Tuning a helical minibinder against Ferredoxin-1

The surface of Ferredoxin-1 that this binder covers is made mostly of short helices and loops, with many acidic side chains and a few hydrophobic ones. All structures and binding outcomes here come from computation, not from measurement.

Target sequence: MKVIINGKEFDIPKGVRFGELSHEIEKAGIEFGCTDGQCGVCVARVIKGMECLNEPSEEEEETLWRVGAVDEDQRLTCQLVIEKEDCDEIVIESED

Starting binder, 90 residues: NILARNYRRDKRNMQKLMRDFDRRGPRMKVRRLRRGVRRIRIAIRELEEAIKESPRHRELVEMARELIEKLRILKEKYERVIEEYERRHQ

Backbone model:
Amino acid sequence: MKVIINGKEFDIPKGVRFGELSHEIEKAGIEFGCTDGQCGVCVARVIKGMECLNEPSEEEEETLWRVGAVDEDQRLTCQLVIEKEDCDEIVIESED
Amino acid sequence: NILARNYRRDKRNMQKLMRDFDRRGPRMKVRRLRRGVRRIRIAIRELEEAIKESPRHRELVEMARELIEKLRILKEKYERVIEEYERRHQ
């Protein structure tokens, strides 16, 4: 599925956790400190396609609260998983 | 001091949630409201735990308890809108 991260295009399969692709996604400008959702470094905004992504776990919600990332569109990039492929694209941008 | 850090963080986060609710209130999507309830419940739990670990800081404990009460009021506002939605869609 087409995923645009900071303007760079990726093809990411359904069911793959984005943290598994951290080395590739970092090239687009998303920083990863850990990949298990504990550090909060990978916070980004989902501009388009949130309905095709997994719901945040309670653990992701706790981390987002801890780092002050409580806006509706903020997610931990490392915790994202595509669950539906009926979106045209998913668009993600770093916080800068 | 864990309580002081949690107090400042939770106050800031609560203010963001309050502004969002004031702006959109009855138009907020139910998913967003349910997410907010979960976040507030967790924040209250963590503040209560931090108070237990820092009982000697009386002024900070009083400030934290006041914040917990404000968080409960905000959660109730969210819950009222959720209940209205659920009543209409049953």
């Amino acid at each position: 599925m087409k995923v645009i991260i900071n303007g760079k295009e990726f093809d990411i399969p359904k069911g793959v956790r984005f943290g598994e692709l951290s080395h590739e996604i970092e090239k687009a400008g998303i920083e990863f400190g850990c990949t298990d959702g504990q550090c909060g470094v990978c916070v980004a905004r989902v501009i388009k396609g949130m309905e095709c992504l997994n719901e945040p776990s309670e653990e992701e919600e706790e981390t987002l609260w801890r780092v002050g990332a409580v806006d509706e569109d903020q997610r931990l990039t490392c915790q994202l998983v595509i669950e539906k492929e009926d979106c045209d694209e998913i668009v993600i941008e770093s916080e800068d | 001091n864990i309580l002081a850090r949690n107090y400042r963080r939770d106050k800031r986060n609560m203010q963001k949630l309050m502004r969002d609710f004031d702006r959109r209130g009855p138009r907020m999507k139910v998913r967003r409201l349910r997410r907010g309830v979960r976040r507030i419940r967790i924040a209250i739990r963590e503040l209560e735990e931090a108070i237990k670990e820092s009982p000697r800081h009386r002024e900070l404990v009083e400030m934290a308890r006041e914040l917990i009460e404000k968080l409960r009021i905000l959660k109730e506002k969210y819950e009222r809108v959720i209940e209205e939605y659920e009543r209409r869609h049953q």

Each round mutates the parent sequence, meaning the best design so far, and is judged against it. The starting binder has no reliably predicted position on the target.

Problem 1. N13E changes the binder's first helix, where no contacts can yet be assigned. Is it true that this leaves predicted binding unaffected?

Solution. No, binding is predicted to drop. The variant has no dependable pose either, so contacts cannot explain why.

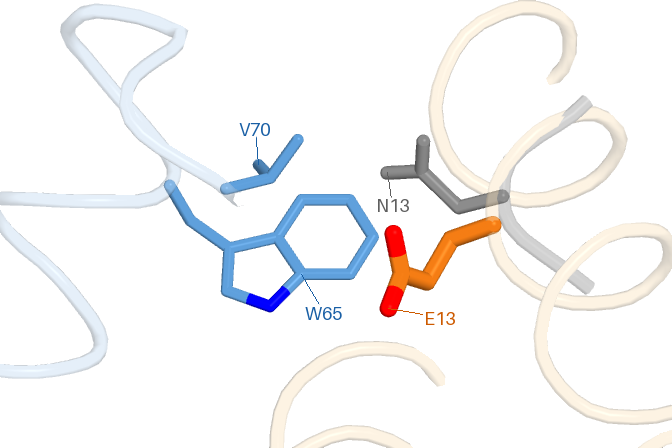
N13E with target W65 and V70, the old binder laid onto the new pose; close-ups show the old side chain gray, the new one orange and target residues blue. Only one of the repeated predictions is pictured each time, with dashes for its possible hydrogen bonds; a bond that most other predictions lack is treated as absent in the text.

Problem 2. N13M puts a flexible, nonpolar side chain at the same position. Would you keep this variant or drop it?

Solution. Drop it; predicted binding suffers. The placement remains uncertain and offers no structural explanation.

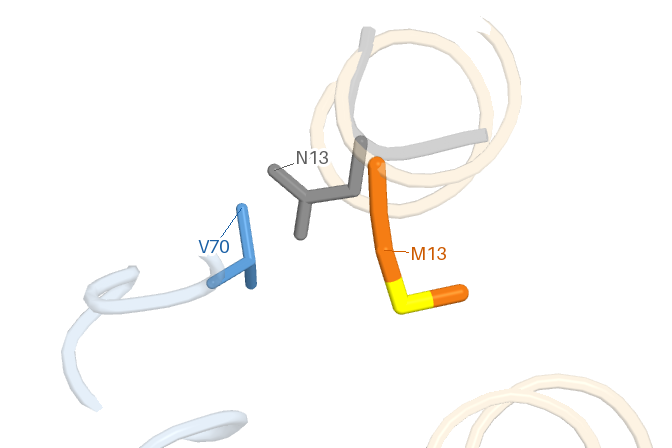
N13M with target V70, the old binder laid onto the new pose.

Problem 3. R32E reverses a charge in the second helix, also without known contacts. Does it make the modelled binder stick better?

Solution. Yes, predicted binding improves, and R32E enters the parent sequence. A credible pose appears, with binder E32 against target E72. Two neighboring acids do not explain a gain; perhaps the mutation eases repulsion within this arginine-rich helix.

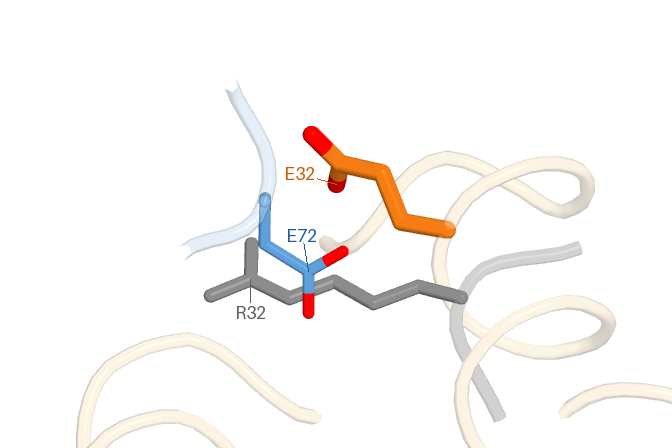
R32E with target E72.

Problem 4. In the parent, binder L17 rests on target W65 and V70, and binder E32 on target E72. Would L17I+E32H leave predicted binding unaffected?

Solution. Yes, essentially, so the parent stays. Both new residues keep the same partners. Binder R24 gains a salt bridge to target E72, while binder R39 loses a hydrogen bond to the target A69 backbone. Position 32 apparently need not be acidic, at least alongside L17I.

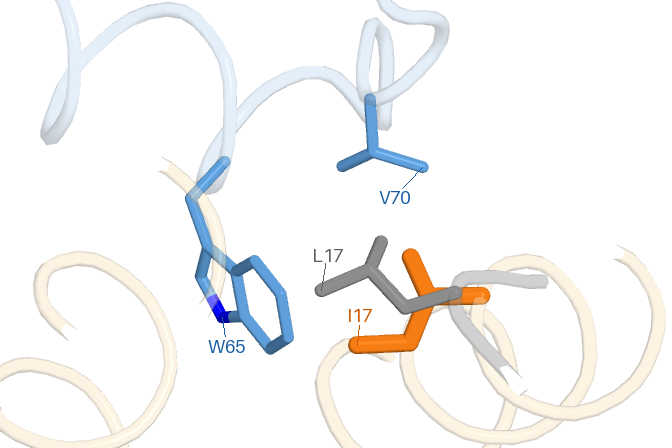
L17I with target W65 and V70.

Problem 5. R38S shortens a second-helix arginine that forms salt bridges with target E55 and E61. Would you keep it or drop it?

Solution. Drop it; computed binding weakens. Serine only grazes target E61, and probably lacks both the reach and the charge to engage these acids.

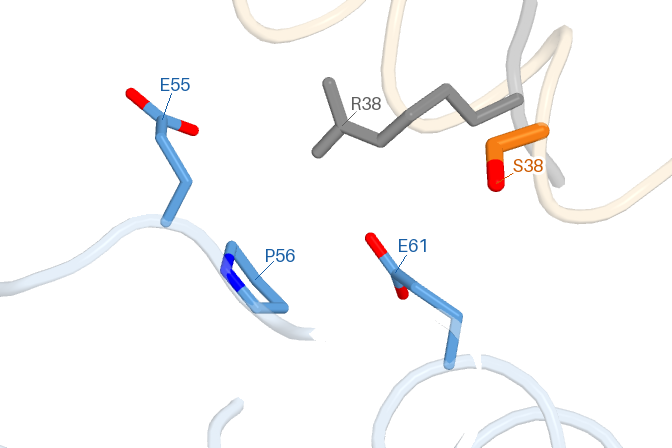
R38S with target E55, P56 and E61.

Problem 6. Binder R39, in the second helix, lies against target E61, W65 and V70, pairs with the E61 charge, and hydrogen-bonds to the backbone of target A69 and V70. Does R39L improve predicted binding?

Solution. No, it stays roughly where it was, and the parent is retained. Leucine keeps the packing but none of the polar bonds. Binder R38 and I42 settle onto target E61, while binder R35 leaves target E61 and P56. The gains and losses may cancel.

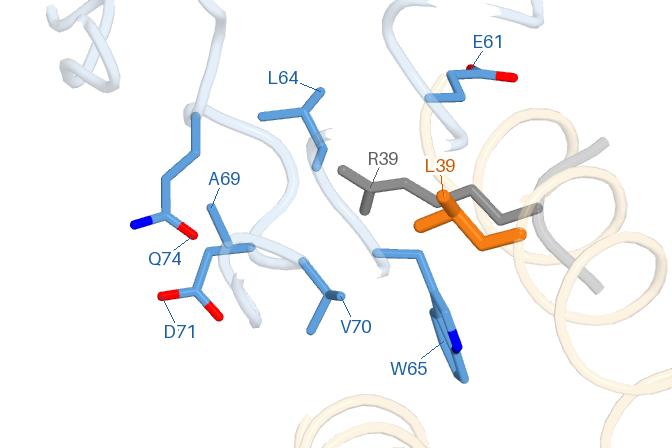
R39L with target E61, W65, A69 and V70.

Problem 7. Binder N13 now hydrogen-bonds to the target W65 backbone and touches target W65 and V70. Is it true that N13Y leaves predicted binding unaffected?

Solution. No, binding is predicted to fall sharply, and the pose becomes unreliable. Glutamate, methionine and tyrosine are all larger than asparagine, which suggests this spot suits a compact hydrogen-bond donor.

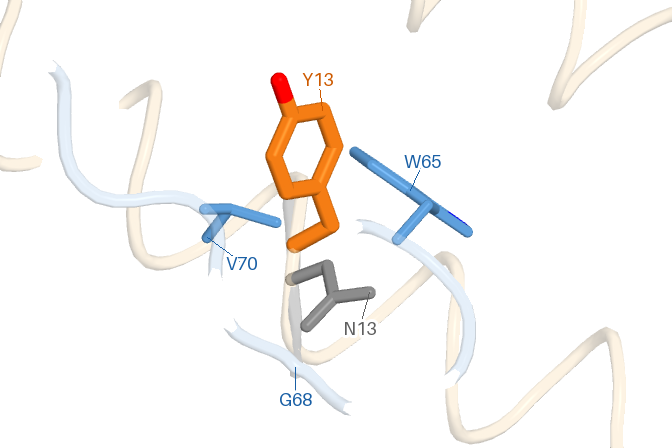
N13Y with target W65, G68 and V70, the variant laid onto the earlier design's pose.

Problem 8. L17E puts an acid in place of the first-helix leucine covering target W65 and V70. Would you keep this variant?

Solution. Drop it; predicted binding suffers, and no trustworthy pose remains. Isoleucine was tolerated here in a double mutant, so the likely cost is placing a charge against a hydrophobic patch.

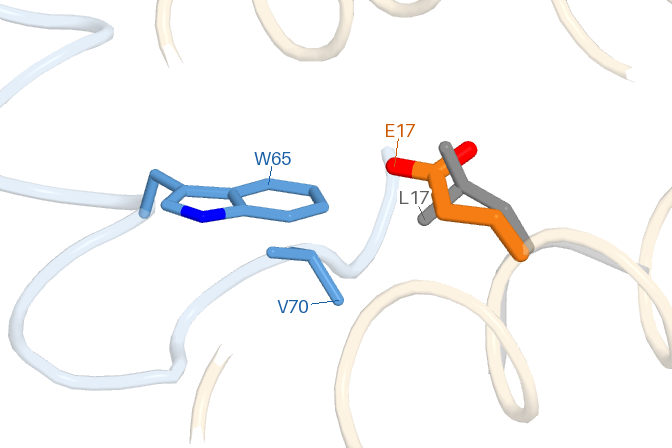
L17E with target W65 and V70.

Problem 9. E46D shortens a second-helix acid that sits near the like charge of target E62. Does it help the modelled binder stick?

Solution. Yes, predicted binding improves, and E46D joins R32E in the parent sequence. Binder D46 is still close to target E62, but binder R24 gains a salt bridge to target E72. The shorter acid may ease repulsion, though the contacts do not establish that.

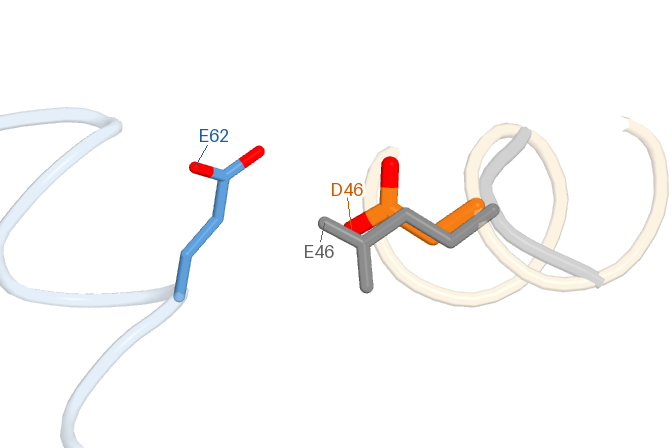
E46D with target E62.

Problem 10. Binder R35 and R39 both pack and form salt bridges with target E61. R35 also bonds to the backbone of target E72 and Q74, near target R75; R39 bonds to that of target A69 and V70. Would R35L+R39K leave predicted binding unaffected?

Solution. No, a large drop is predicted, and the binder loses its defined placement. Removing two arginines probably dismantles a hydrogen-bond network, but the blame cannot be divided between them.

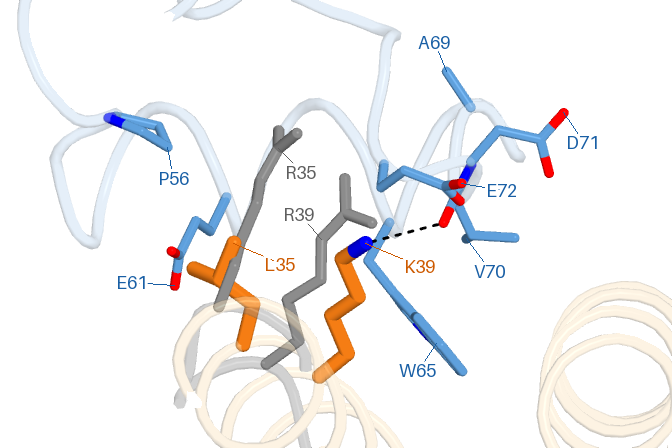
R35L+R39K with target E61, A69, V70 and E72.

Problem 11. R39L returns on the parent carrying D46, again replacing the arginine that binds target E61, A69 and V70. Keep it or drop it?

Solution. Drop it; this time predicted binding suffers. Leucine packs against target E61, W65 and V70 without the polar bonds. Among other shifts, binder R31 takes over the salt bridge to target E72 from binder R24. The contacts do not clearly explain the difference from round 6, but the surrounding sequence evidently matters.

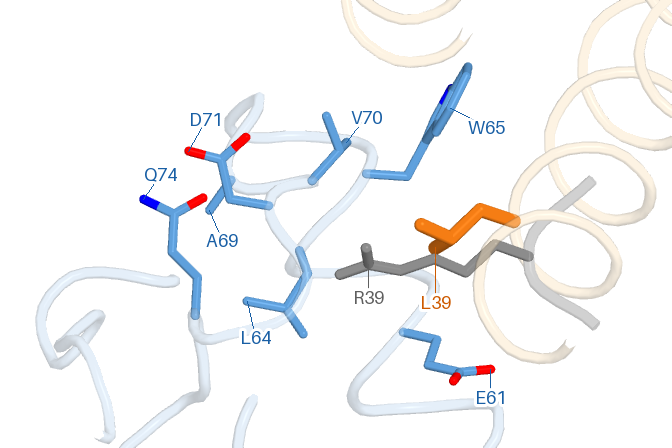
R39L with target E61, W65, A69 and V70.

Problem 12. R45M removes a second-helix charge that pairs with target E58 and E62. Does it strengthen predicted binding?

Solution. No, it makes it much worse. Methionine finds no lasting partner, and binder R24, R38 and R39 each lose a contact. The two salt bridges probably anchor this end of the helix.

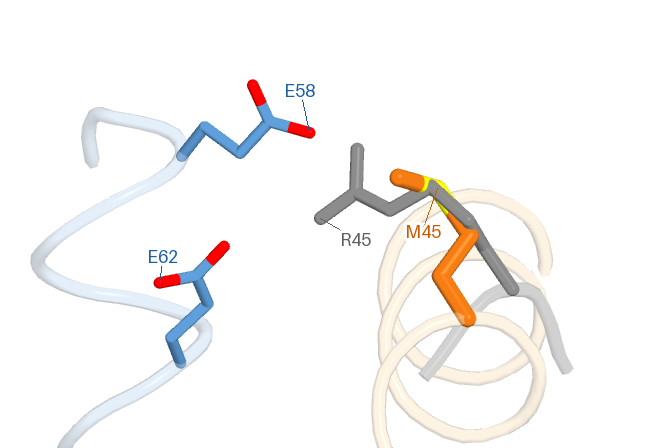
R45M with target E58 and E62.

Problem 13. Binder R24, in the first helix, pairs with target E72, while binder G36, in the second, has no consistent contact. Is it true that R24K+G36M leaves predicted binding unaffected?

Solution. Yes, essentially, and neither mutation is carried forward. Lysine preserves the salt bridge and methionine reaches target E72, but binder K16 loses its hydrogen bond to the target G68 backbone. Either positive side chain seems workable at position 24.

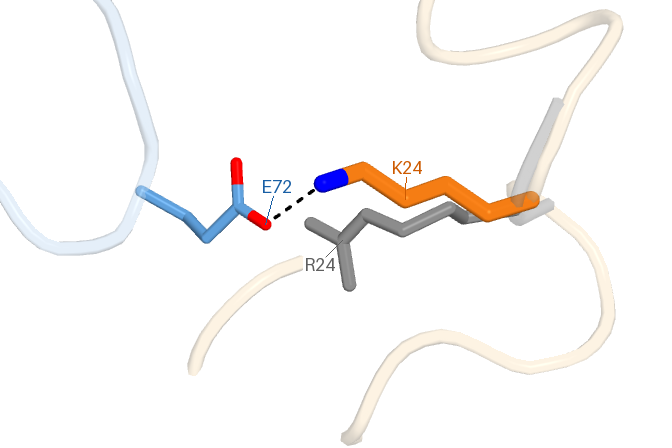
R24K with target E72.

Problem 14. R39I offers isoleucine in place of the arginine contacting target E61, A69 and V70. Would you keep it?

Solution. Drop it; predicted binding suffers badly, with no convincing pose. Isoleucine loses the same polar groups as leucine, and its branch next to the backbone may fit this site or the helix less well.

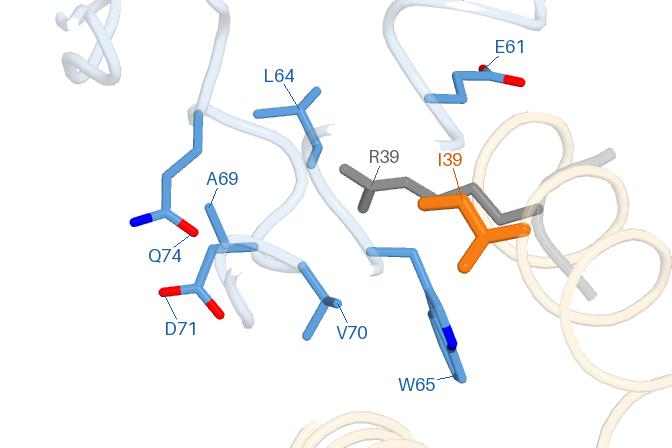
R39I with target E61, W65, A69 and V70.

Problem 15. Binder K16, in the first helix, touches target V70 and hydrogen-bonds to the target G68 backbone. Does K16L make the modelled binder stick better?

Solution. No, predicted binding gets worse. Leucine still touches target V70 but cannot make the hydrogen bond, and losing a positive charge near an acidic surface may add to the cost.

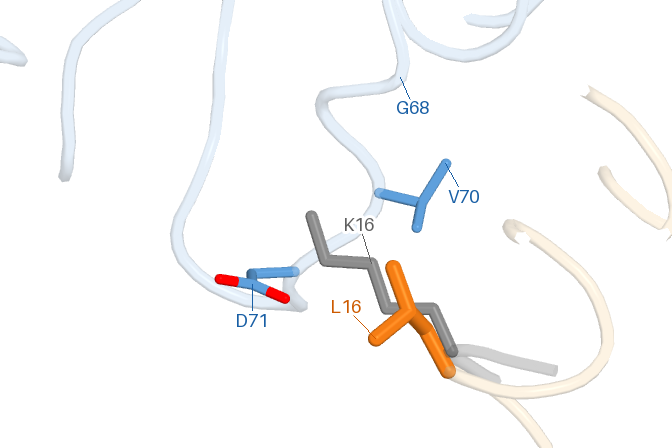
K16L with target G68, V70 and D71.

Problem 16. In the current parent, binder R38 hydrogen-bonds to the target P56 backbone. Would R38K leave predicted binding unaffected?

Solution. No, binding is expected to drop. Lysine keeps that bond and adds contact with target E58, although binder K16 loses its bond to target G68. With serine also faring worse, arginine's broad charged tip may matter beyond charge alone.

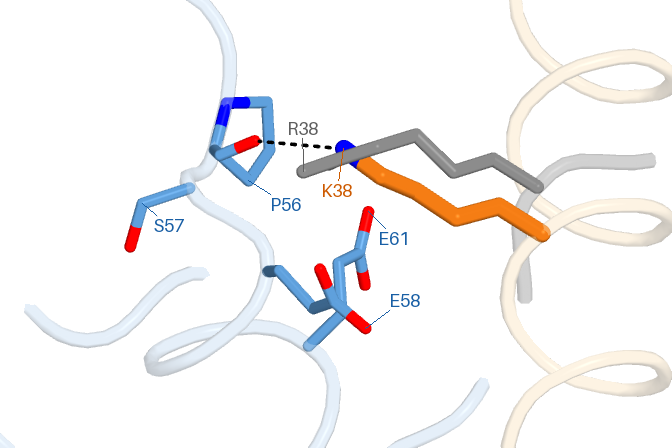
R38K with target P56, E58 and E61.

Problem 17. R39Y brings an aromatic ring to the position where arginine binds target E61, A69 and V70. Keep it or drop it?

Solution. Drop it; computed binding weakens. Tyrosine touches target E61, L64, W65 and V70, and binder R38 and I42 gain packing. However, arginine's polar bonds disappear, binder L17 leaves target V70, and binder R24 loses target E72. The ring may be nudging the first helix away.

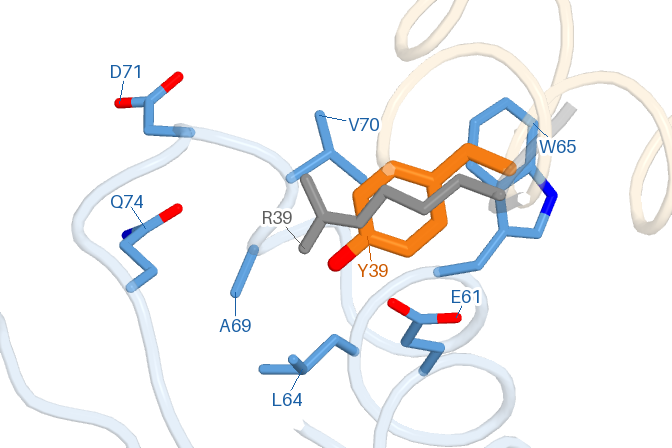
R39Y with target E61, L64, W65 and V70.

Problem 18. R39L+A43G replaces the same arginine, with its bonds to target E61, A69 and V70, and trims the alanine one turn along, which rests on target W65. Does the pair improve predicted binding?

Solution. Yes, it does, and both mutations enter the parent sequence. Leucine packs against target E61, W65 and V70, while glycine hardly meets W65. Binder R38 and I42 gain contact with target E61, and binder R35 trades E61 for the target D71 backbone. R39L alone was worse on this parent, so A43G makes the difference, perhaps by giving the tryptophan room to sit against leucine. A43G alone is untested.

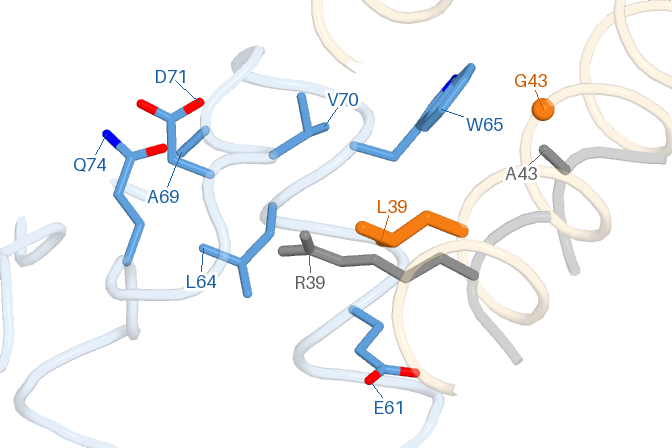
R39L+A43G with target E61, W65, A69 and V70.

Problem 19. L71F enlarges a residue in the binder's third helix that just brushes target W65. Is it true that predicted binding is unaffected?

Solution. Yes, essentially, so the parent stands. Phenylalanine does pack against target W65, but binder R38 loses its packing on target E61 and other arginine contacts shift, possibly offsetting the gain.

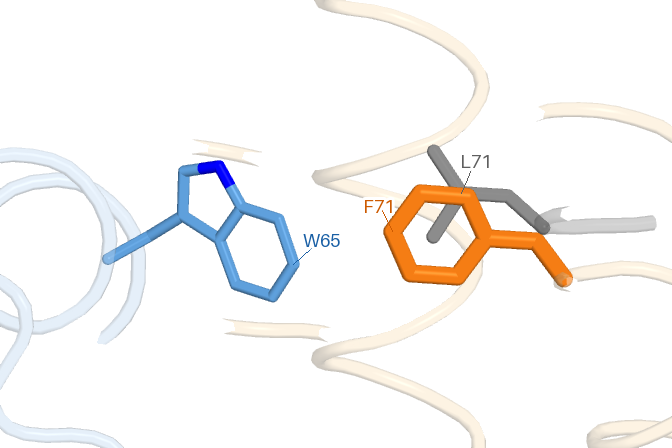
L71F with target W65.

The best design carries R32E+L39's substitution R39L+A43G+E46D, and is predicted to bind far better than the start, with a confidently modelled interface.

Final sequence: NILARNYRRDKRNMQKLMRDFDRRGPRMKVRELRRGVRLIRIGIRDLEEAIKESPRHRELVEMARELIEKLRILKEKYERVIEEYERRHQ

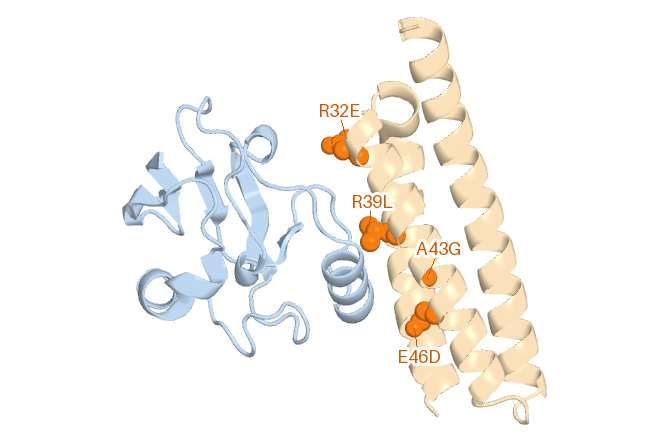
The whole final complex, with the target pale blue, the binder pale orange and side chains that differ from the start as orange spheres.

The predictions favor a binder that covers target W65 and V70 with aliphatic side chains, here binder L17, L39 and I42. Leucine at position 39 pays off only with glycine at 43; otherwise arginine does at least as well. Beside that patch, they favor hydrogen bonds to the target backbone, from a compact N13 to target W65, from K16 to target G68, and from R35 to target D71 and Q74.

Around the rim, the target's acids call for long, positive side chains: binder R45 for target E58 and E62, R38 for target E61, R31 for target E55, and arginine or probably lysine at 24 for target E72. More positive charge is not always preferred, since glutamate outperforms arginine at binder position 32, and aspartate is favored over glutamate at 46. The predictions argue against larger residues at binder position 13, an acid at 17, isoleucine or tyrosine at 39, and replacing K16, R38 or R45 with the side chains tried here. Extra packing alone does not reliably improve predicted binding.